# Substitutions in a nanobody against tubulin-specific chaperone A

The surface this nanobody covers is a mostly helical face of tubulin-specific chaperone A from the fungal family Russulaceae. It mixes charged arginines and glutamates with leucine, valine and threonine, and takes in the target's C-terminal residues.

Target sequence: MSDSAATRRQLKIKAGVVKRYQKELALYRTEVVENERKLRSFTDTAASTNEGESWDVRNAASLVRESENMVRDTTTRLERAAGELEDLLKSAKRNAELEQDPQLRNAETVLAAVSSA

Starting nanobody: QVKLEESGGGSVQTGGSLRLTCAASGRIFRLYAVGWFRQAPGKEREFVSGIGWGDDSTGYADSVKGRFTISRDNAKNTVDLQMNSLKPEDTAIYYCAALVVGTLRPDPSAYDYWGQGTQVTVSS

Predicted starting complex, target first:
């Protein structure tokens, strides 16, 4: 396998990983917001009915923590993946055979989206 | 993984202005919520201003509304706090903090990364 072909394949793979984590991060952040809203609703209901701490309040609090942990984990994974793609991109740019390669340009686009969005 | 560095602190007279900058290492800092906190001698660290991920939400403590403005520069990977009409009561060490969850929180215990702080002194 040529060095250029291997590099092109790795650019495609690593760009895909970055895109996937970025999408997952957005979904988990939406989940945090939804879970926080549910926790507030259950907390308000418990206070309004003068019930003791309910299973619903404890469960909703656990869901908030779980979704927050997923955001933290996914952010860490995204940072690592973006760093690996950036390093590969720098190396690939020194290869004249890849100068106009679509996978090199795709990697640039993917990294720009992480930085701007 | 993220390192935060505050700059722009210093001494000014009452009514003066200062601009604090929080510079971050890391490719995805813009996805974090960023808060400015301050701590005066003998007091608890308190929320001053913050900006959520995506630049959609900003928050200000009542004591600084109308005088301070927070902004984010994604190209520079920085968050700035423009402080106008400064008062002696604004004297404190100002800290930049980042929250990975991205939703702005006023509670300092929620934040994941902290800078070392920069002194702001406002003389009468």

Residues are numbered sequentially along each chain, not by an antibody scheme. All structures and outcomes here are computed, so experiments might show something different.

At the start, the binder's first loop, CDR1, lies across target Thr75 to Glu86 and reaches the C-terminus. CDR2 meets target Arg29, while CDR3 contacts Arg29, Glu68, Arg72 and nearby residues. Each design makes one substitution in the parent sequence, meaning the best sequence so far, and is compared with it.

## Design 1: Tyr32 to Leu

The computed result for Tyr32 to Leu is weaker binding. In the parent sequence, this CDR1 tyrosine rests against target Thr75. With leucine, the binder cannot be placed reliably, so a need for the broad aromatic ring is only an inference. Tyr32 stays.

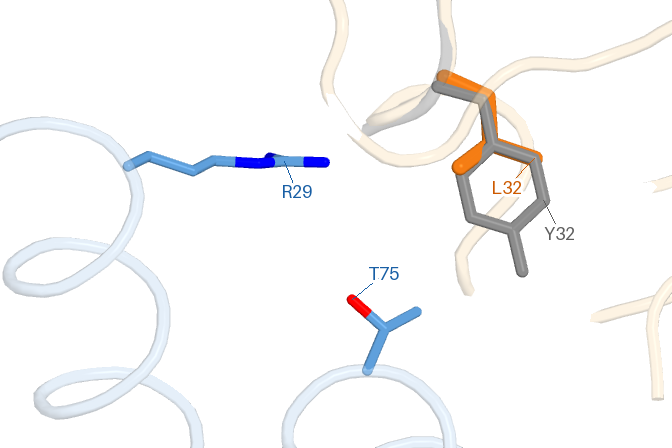
Tyr32 to Leu, with the old side chain in gray, the new one in orange, and target Arg29 and Thr75 in blue. In every panel, a dashed line is a polar contact in that particular model; the discussion ignores those that don't recur across predictions.

## Design 2: Trp53 to Gln

The binder bearing Trp53 to Gln is predicted to stick to the target better than the parent sequence. In CDR2, tryptophan leans against target Arg29, whereas glutamine hydrogen-bonds to it. An amide oxygen is a natural acceptor for arginine, which may explain the gain. CDR1 also adjusts, giving up some packing while binder Arg27 bonds to target Ser115 and the binder's Ile28 backbone bonds to target Glu79. Gln53 is carried forward.

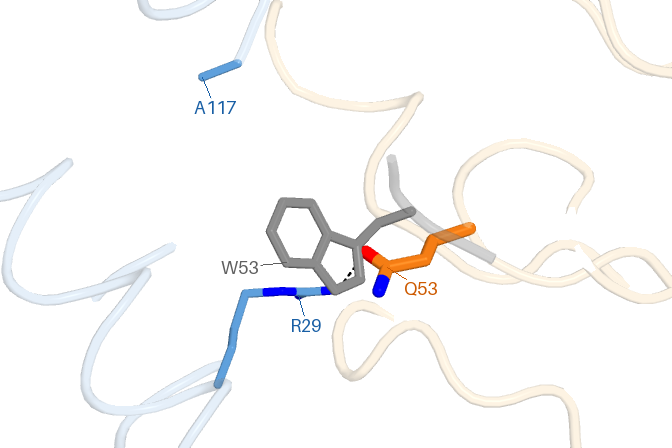
Trp53 to Gln, with target Arg29 and Ala117.

## Design 3: Tyr32 to Leu, with Gln53 present

After Tyr32 to Leu, the modelled binder holds on far more loosely than the new parent sequence does. Here the tyrosine both touches target Thr75 and hydrogen-bonds to Glu79. Leucine cannot make that bond, which could account for the larger penalty, although its placement is again uncertain. Tyr32 is retained.

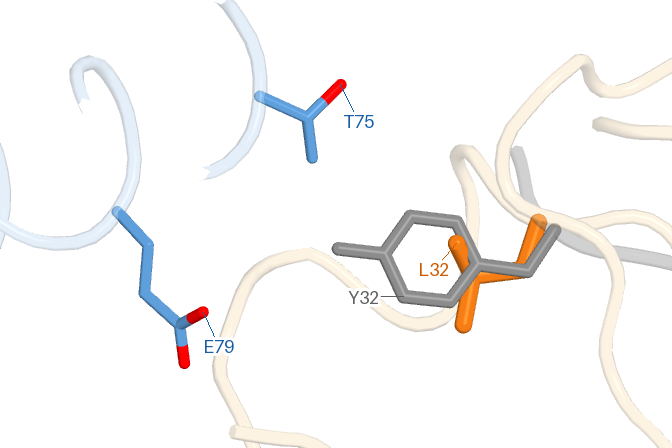
Tyr32 to Leu, with target Thr75 and Glu79.

## Design 4: Arg30 to Ile

Arg30 to Ile weakens predicted binding. This CDR1 arginine lies along the target's C-terminus and hydrogen-bonds to the backbone of Val114 and Ser115. Isoleucine, with no polar group on its side chain, only touches target Ala117. Backbone bonds from binder Arg27 and Ile28 to target Glu79 also disappear, and new packing nearby apparently does not compensate. Arg30 stays.

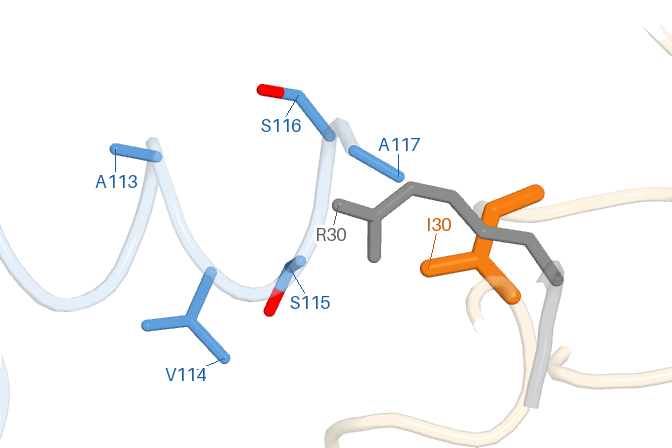
Arg30 to Ile, with target Ala113 through Ala117.

## Design 5: Arg27 to Leu

The binder is changed from Arg27 to Leu, and the predicted outcome is an improvement. In CDR1, the arginine forms a salt bridge with target Glu86 and hydrogen bonds with Glu79, Leu111 and Ser115. Leucine merely grazes Glu79, so its own contacts do not explain the gain. The loop may settle more favorably, since binder Leu31 takes over from Ile28 against target Thr75 and Leu78. Leu27 joins Gln53 in the parent sequence.

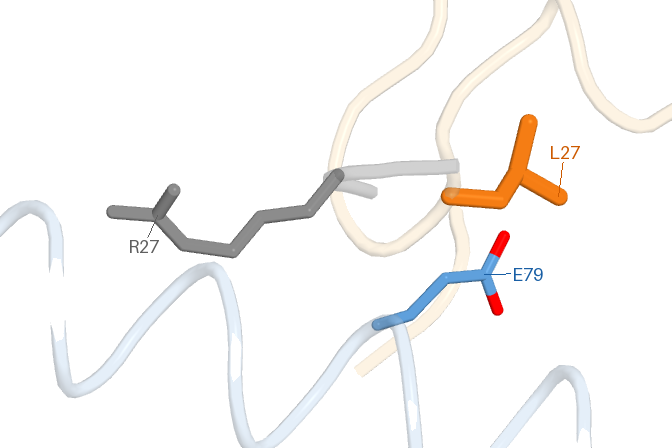
Arg27 to Leu near target Glu79, with the old binder laid onto the new pose.

## Design 6: Gly26 to Asp

Gly26 to Asp gives much weaker computed binding. The CDR1 glycine only brushes target Glu79, while aspartate presses a negative charge against that negative side chain. Repulsion is the likely cause, and the backbone bond from binder Ile28 to the same glutamate is lost too. Gly26 is kept.

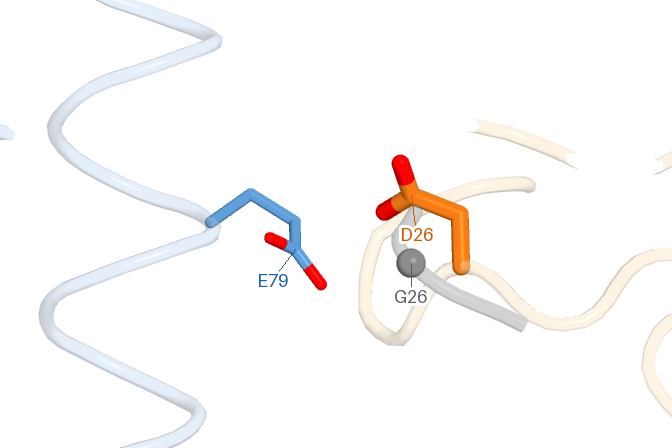
Gly26 to Asp, with target Glu79.

## Design 7: Arg30 to Asn

The binder bearing Arg30 to Asn is expected to stick about as well as the parent sequence. Arginine here bonds to the backbone of target Ala113, Val114 and Ala117, and asparagine bonds to that of Val114 and Ser115. A neutral amide seems sufficient, suggesting that hydrogen bonding matters more than charge. With no gain, Arg30 remains.

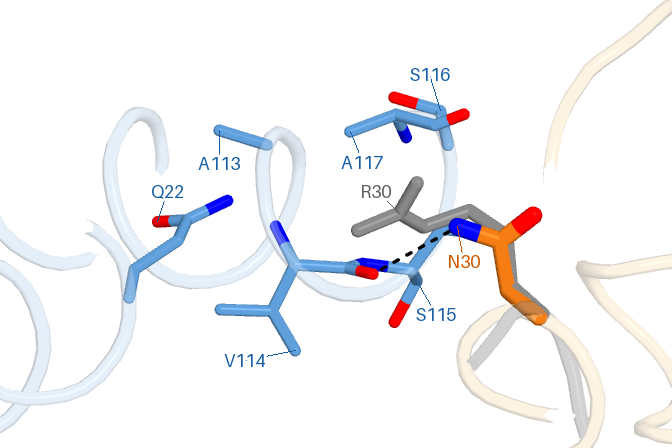
Arg30 to Asn, with target Gln22 and Ala113 through Ala117.

## Design 8: Leu99 to Val

After Leu99 to Val, the binder is predicted to hold on more tightly than the parent sequence does. This CDR3 leucine has no consistent target contact, and valine only just reaches target Arg72. Elsewhere, binder Val100 gains contact with target Val71, and binder Leu31 shifts from target Thr75 and Leu78 to Leu25. The benefit is probably indirect, with the shorter, beta-branched side chain shaping the loop. Val99 is carried forward with Leu27 and Gln53.

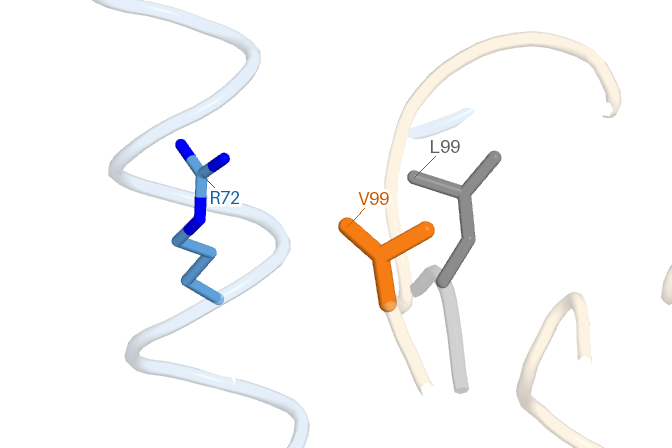
Leu99 to Val, with target Arg72.

## Design 9: Val99 to Gly

Val99 to Gly weakens modelled binding. The light touch on target Arg72 vanishes, binder Val101 loses its packing against target Val71 and Arg72, and binder Leu31 returns to its earlier partners. Smaller is therefore not always better here, and glycine may leave CDR3 too flexible. Val99 stays.

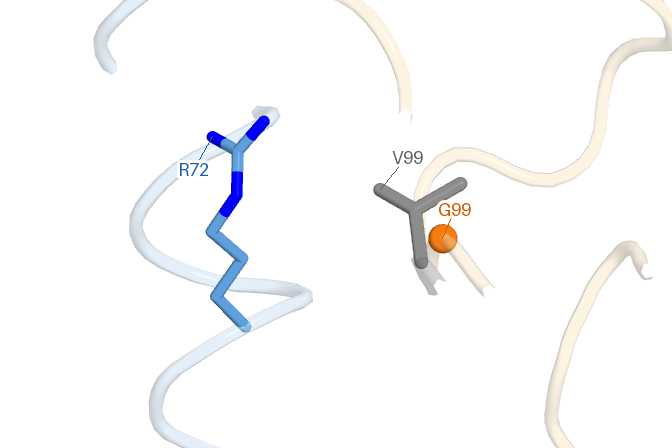
Val99 to Gly, with target Arg72.

## Design 10: Asp112 to Trp

The substitution is Asp112 to Trp, and the outcome for predicted binding is a decline. This CDR3 aspartate forms a salt bridge with target Arg72. Tryptophan instead lies against Val71, Arg72 and Thr75, and the backbone bond from binder Leu31 to target Arg29 is lost. Although binder Arg105 gains salt bridges to target Glu36 and Glu68, the original charge pair and its surroundings appear to be worth more. Asp112 is retained.

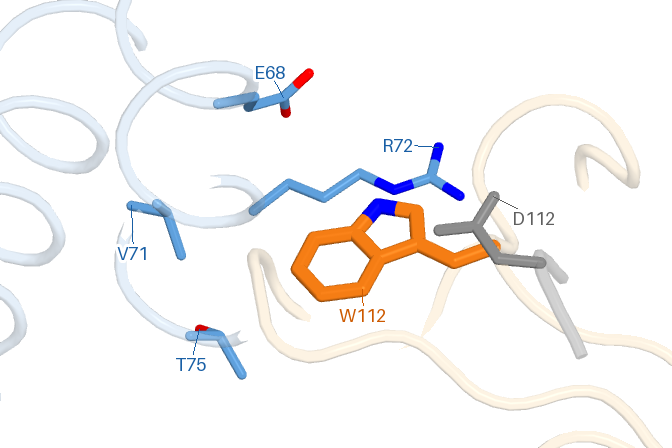
Asp112 to Trp, with target Glu68, Val71, Arg72 and Thr75.

## Design 11: Leu31 to Tyr

For Leu31 to Tyr, computed binding is weaker. Both CDR1 residues touch target Leu25 and bond through their backbone to Arg29, and tyrosine also reaches Leu78. These contacts do not explain the decline, though the larger polar ring may be harder to accommodate between leucines. Leu31 stays.

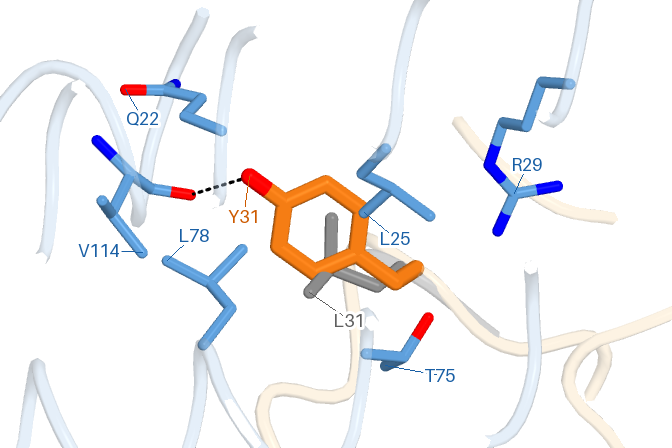
Leu31 to Tyr, with target residues including Leu25, Arg29 and Leu78.

## Design 12: Tyr32 to Ala

The binder bearing Tyr32 to Ala is predicted to stick far worse than the parent sequence. Tyrosine sits against target Thr75 and Glu79 and hydrogen-bonds to the latter. The alanine design yields no trustworthy arrangement to inspect, but a methyl group presumably replaces neither the ring nor its hydroxyl. Tyr32 is kept.

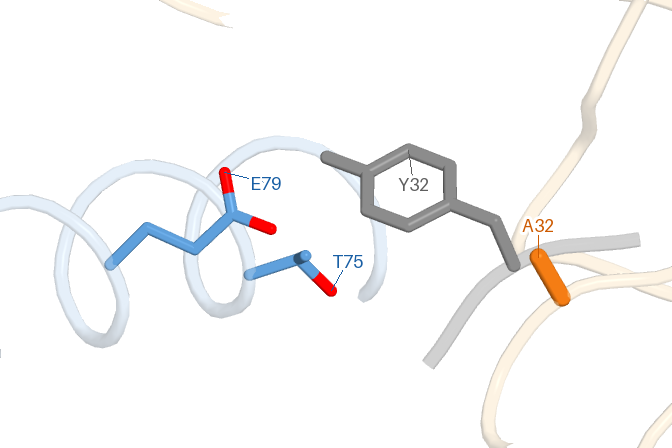
Tyr32 to Ala, with target Thr75 and Glu79.

## Design 13: Arg30 to Ser

After Arg30 to Ser, the modelled binder holds on about as tightly as the parent sequence does. Serine gives up arginine's packing against target Ser116 and Ala117, but keeps a bond to the Val114 backbone and adds one to that of Ser115. Side-chain length thus seems dispensable. The parent sequence is unchanged.

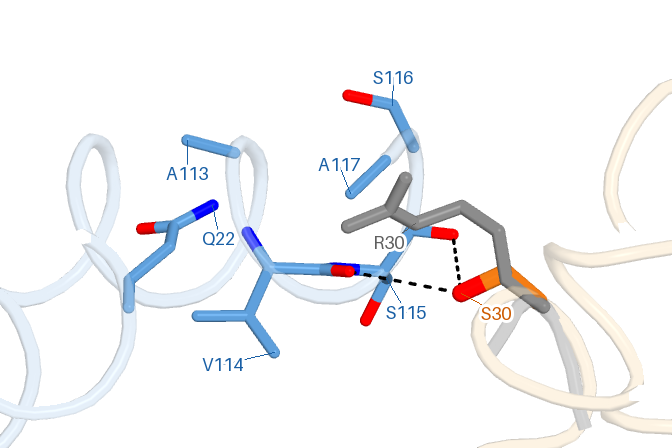
Arg30 to Ser, with target Gln22 and Ala113 through Ala117.

## Design 14: Leu27 to Asn

Leu27 to Asn weakens predicted binding. Where leucine hardly meets target Glu79, asparagine sits against it and forms a hydrogen bond. Meanwhile, binder Tyr32 loses contact with target Thr75. The new bond may not repay that loss and the cost of stripping water from polar groups. Leu27 stays.

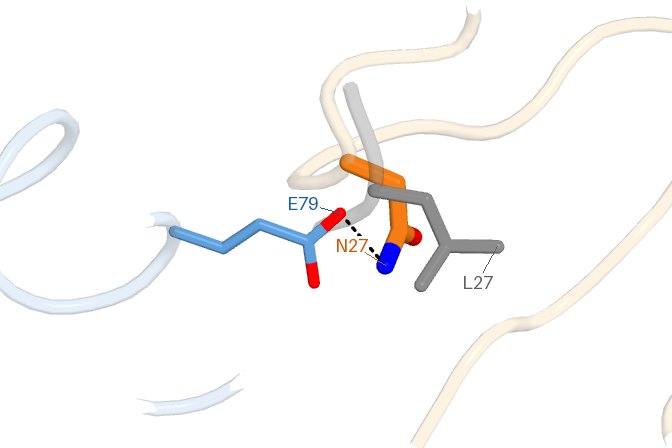
Leu27 to Asn, with target Glu79.

## Design 15: Arg30 to Lys

The binder is changed from Arg30 to Lys, with essentially no change in computed binding. Lysine bonds to the backbone of target Ala113 and Ala117 instead of Val114. The C-terminal stretch apparently offers a choice of partners for a hydrogen-bond donor. Arg30 remains.

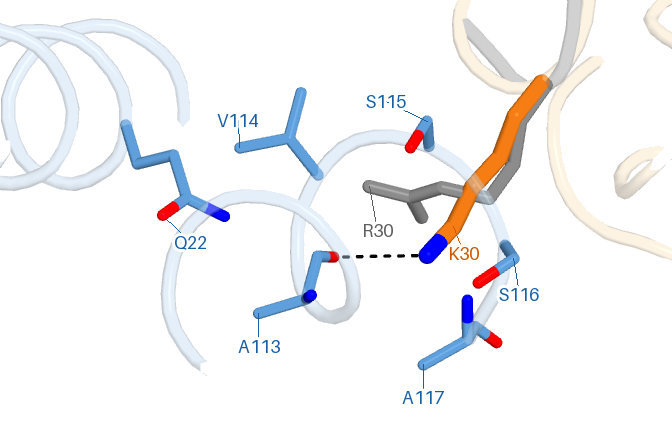
Arg30 to Lys, with target Gln22 and Ala113 through Ala117.

## Design 16: Tyr32 to Asn

The computed result for Tyr32 to Asn is much weaker binding. The complex is too uncertain to assign new contacts. Asparagine can form hydrogen bonds, but is probably too short to cover target Thr75 and reach Glu79 as tyrosine does. Tyr32 stays.

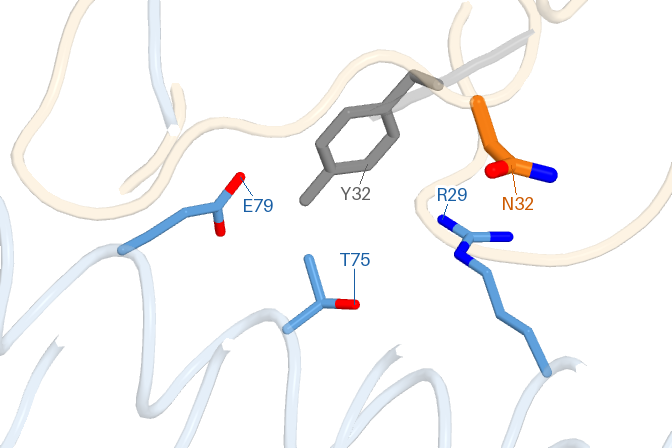
Tyr32 to Asn, with the variant laid onto the parent's pose beside target Arg29, Thr75 and Glu79.

## Design 17: Arg30 to Tyr

The binder bearing Arg30 to Tyr is expected to stick about as well as the parent sequence. Tyrosine lies along target Ser115 to Ala117 and bonds to the backbone of Ser116 instead of Val114. Binder Val100 loses its backbone bond to target Arg29, while binder Ile28 gains contact with target Ser115. Even a ring seems acceptable here when it carries a donor. Arg30 is retained.

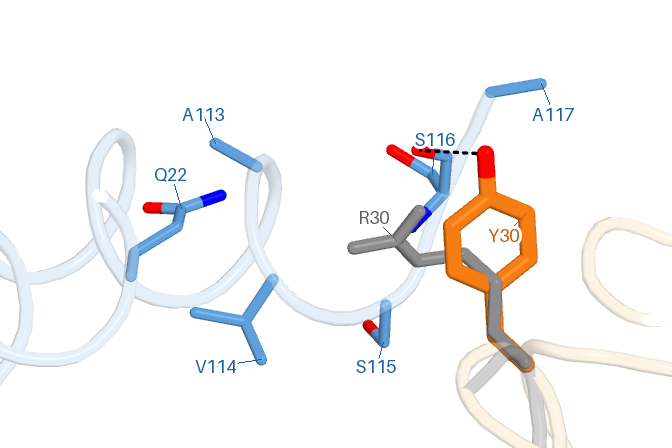
Arg30 to Tyr, with target Gln22 and Ala113 through Ala117.

## The resulting nanobody

The best design combines Arg27 to Leu, Trp53 to Gln and Leu99 to Val. It is predicted to bind far better than the starting nanobody, and its interface is modelled with confidence.

Final sequence: QVKLEESGGGSVQTGGSLRLTCAASGLIFRLYAVGWFRQAPGKEREFVSGIGQGDDSTGYADSVKGRFTISRDNAKNTVDLQMNSLKPEDTAIYYCAAVVVGTLRPDPSAYDYWGQGTQVTVSS

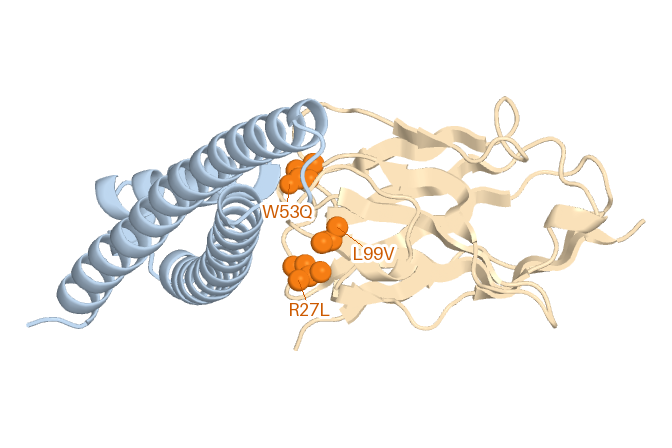
The whole final complex, with the target in pale blue, the binder in pale orange and the side chains that differ from the start as orange spheres.

## What this target wants from a binder

The predictions favor an interface carried by CDR1 and CDR3. In CDR1, Tyr32 supplies a ring and a hydrogen bond at target Thr75 and Glu79, and leucine, alanine and asparagine all fall short. Binder Ile28 also engages that glutamate, while binder Leu31 suits target Leu25 better than tyrosine does. Binder position 30 accepts varied sizes, apparently provided that the side chain can hydrogen-bond to the target's C-terminal backbone.

In CDR3, Val100 and Val101 cover the target helix around Val71 and Arg72, and binder Asp112 is preferred to tryptophan as that arginine's partner. The backbones of binder Leu31 and Val100 hold target Arg29. Around this core, the predictions favor leucine at binder position 27, glutamine at 53 and valine at 99, although none is a main contact in the final complex.

They argue against a negative charge at binder position 26, a purely nonpolar side chain such as isoleucine at 30, and glycine at 99. Extra contacts alone are a poor guide, since Asn27, Tyr31 and Trp112 each touch more of the target yet lower predicted binding.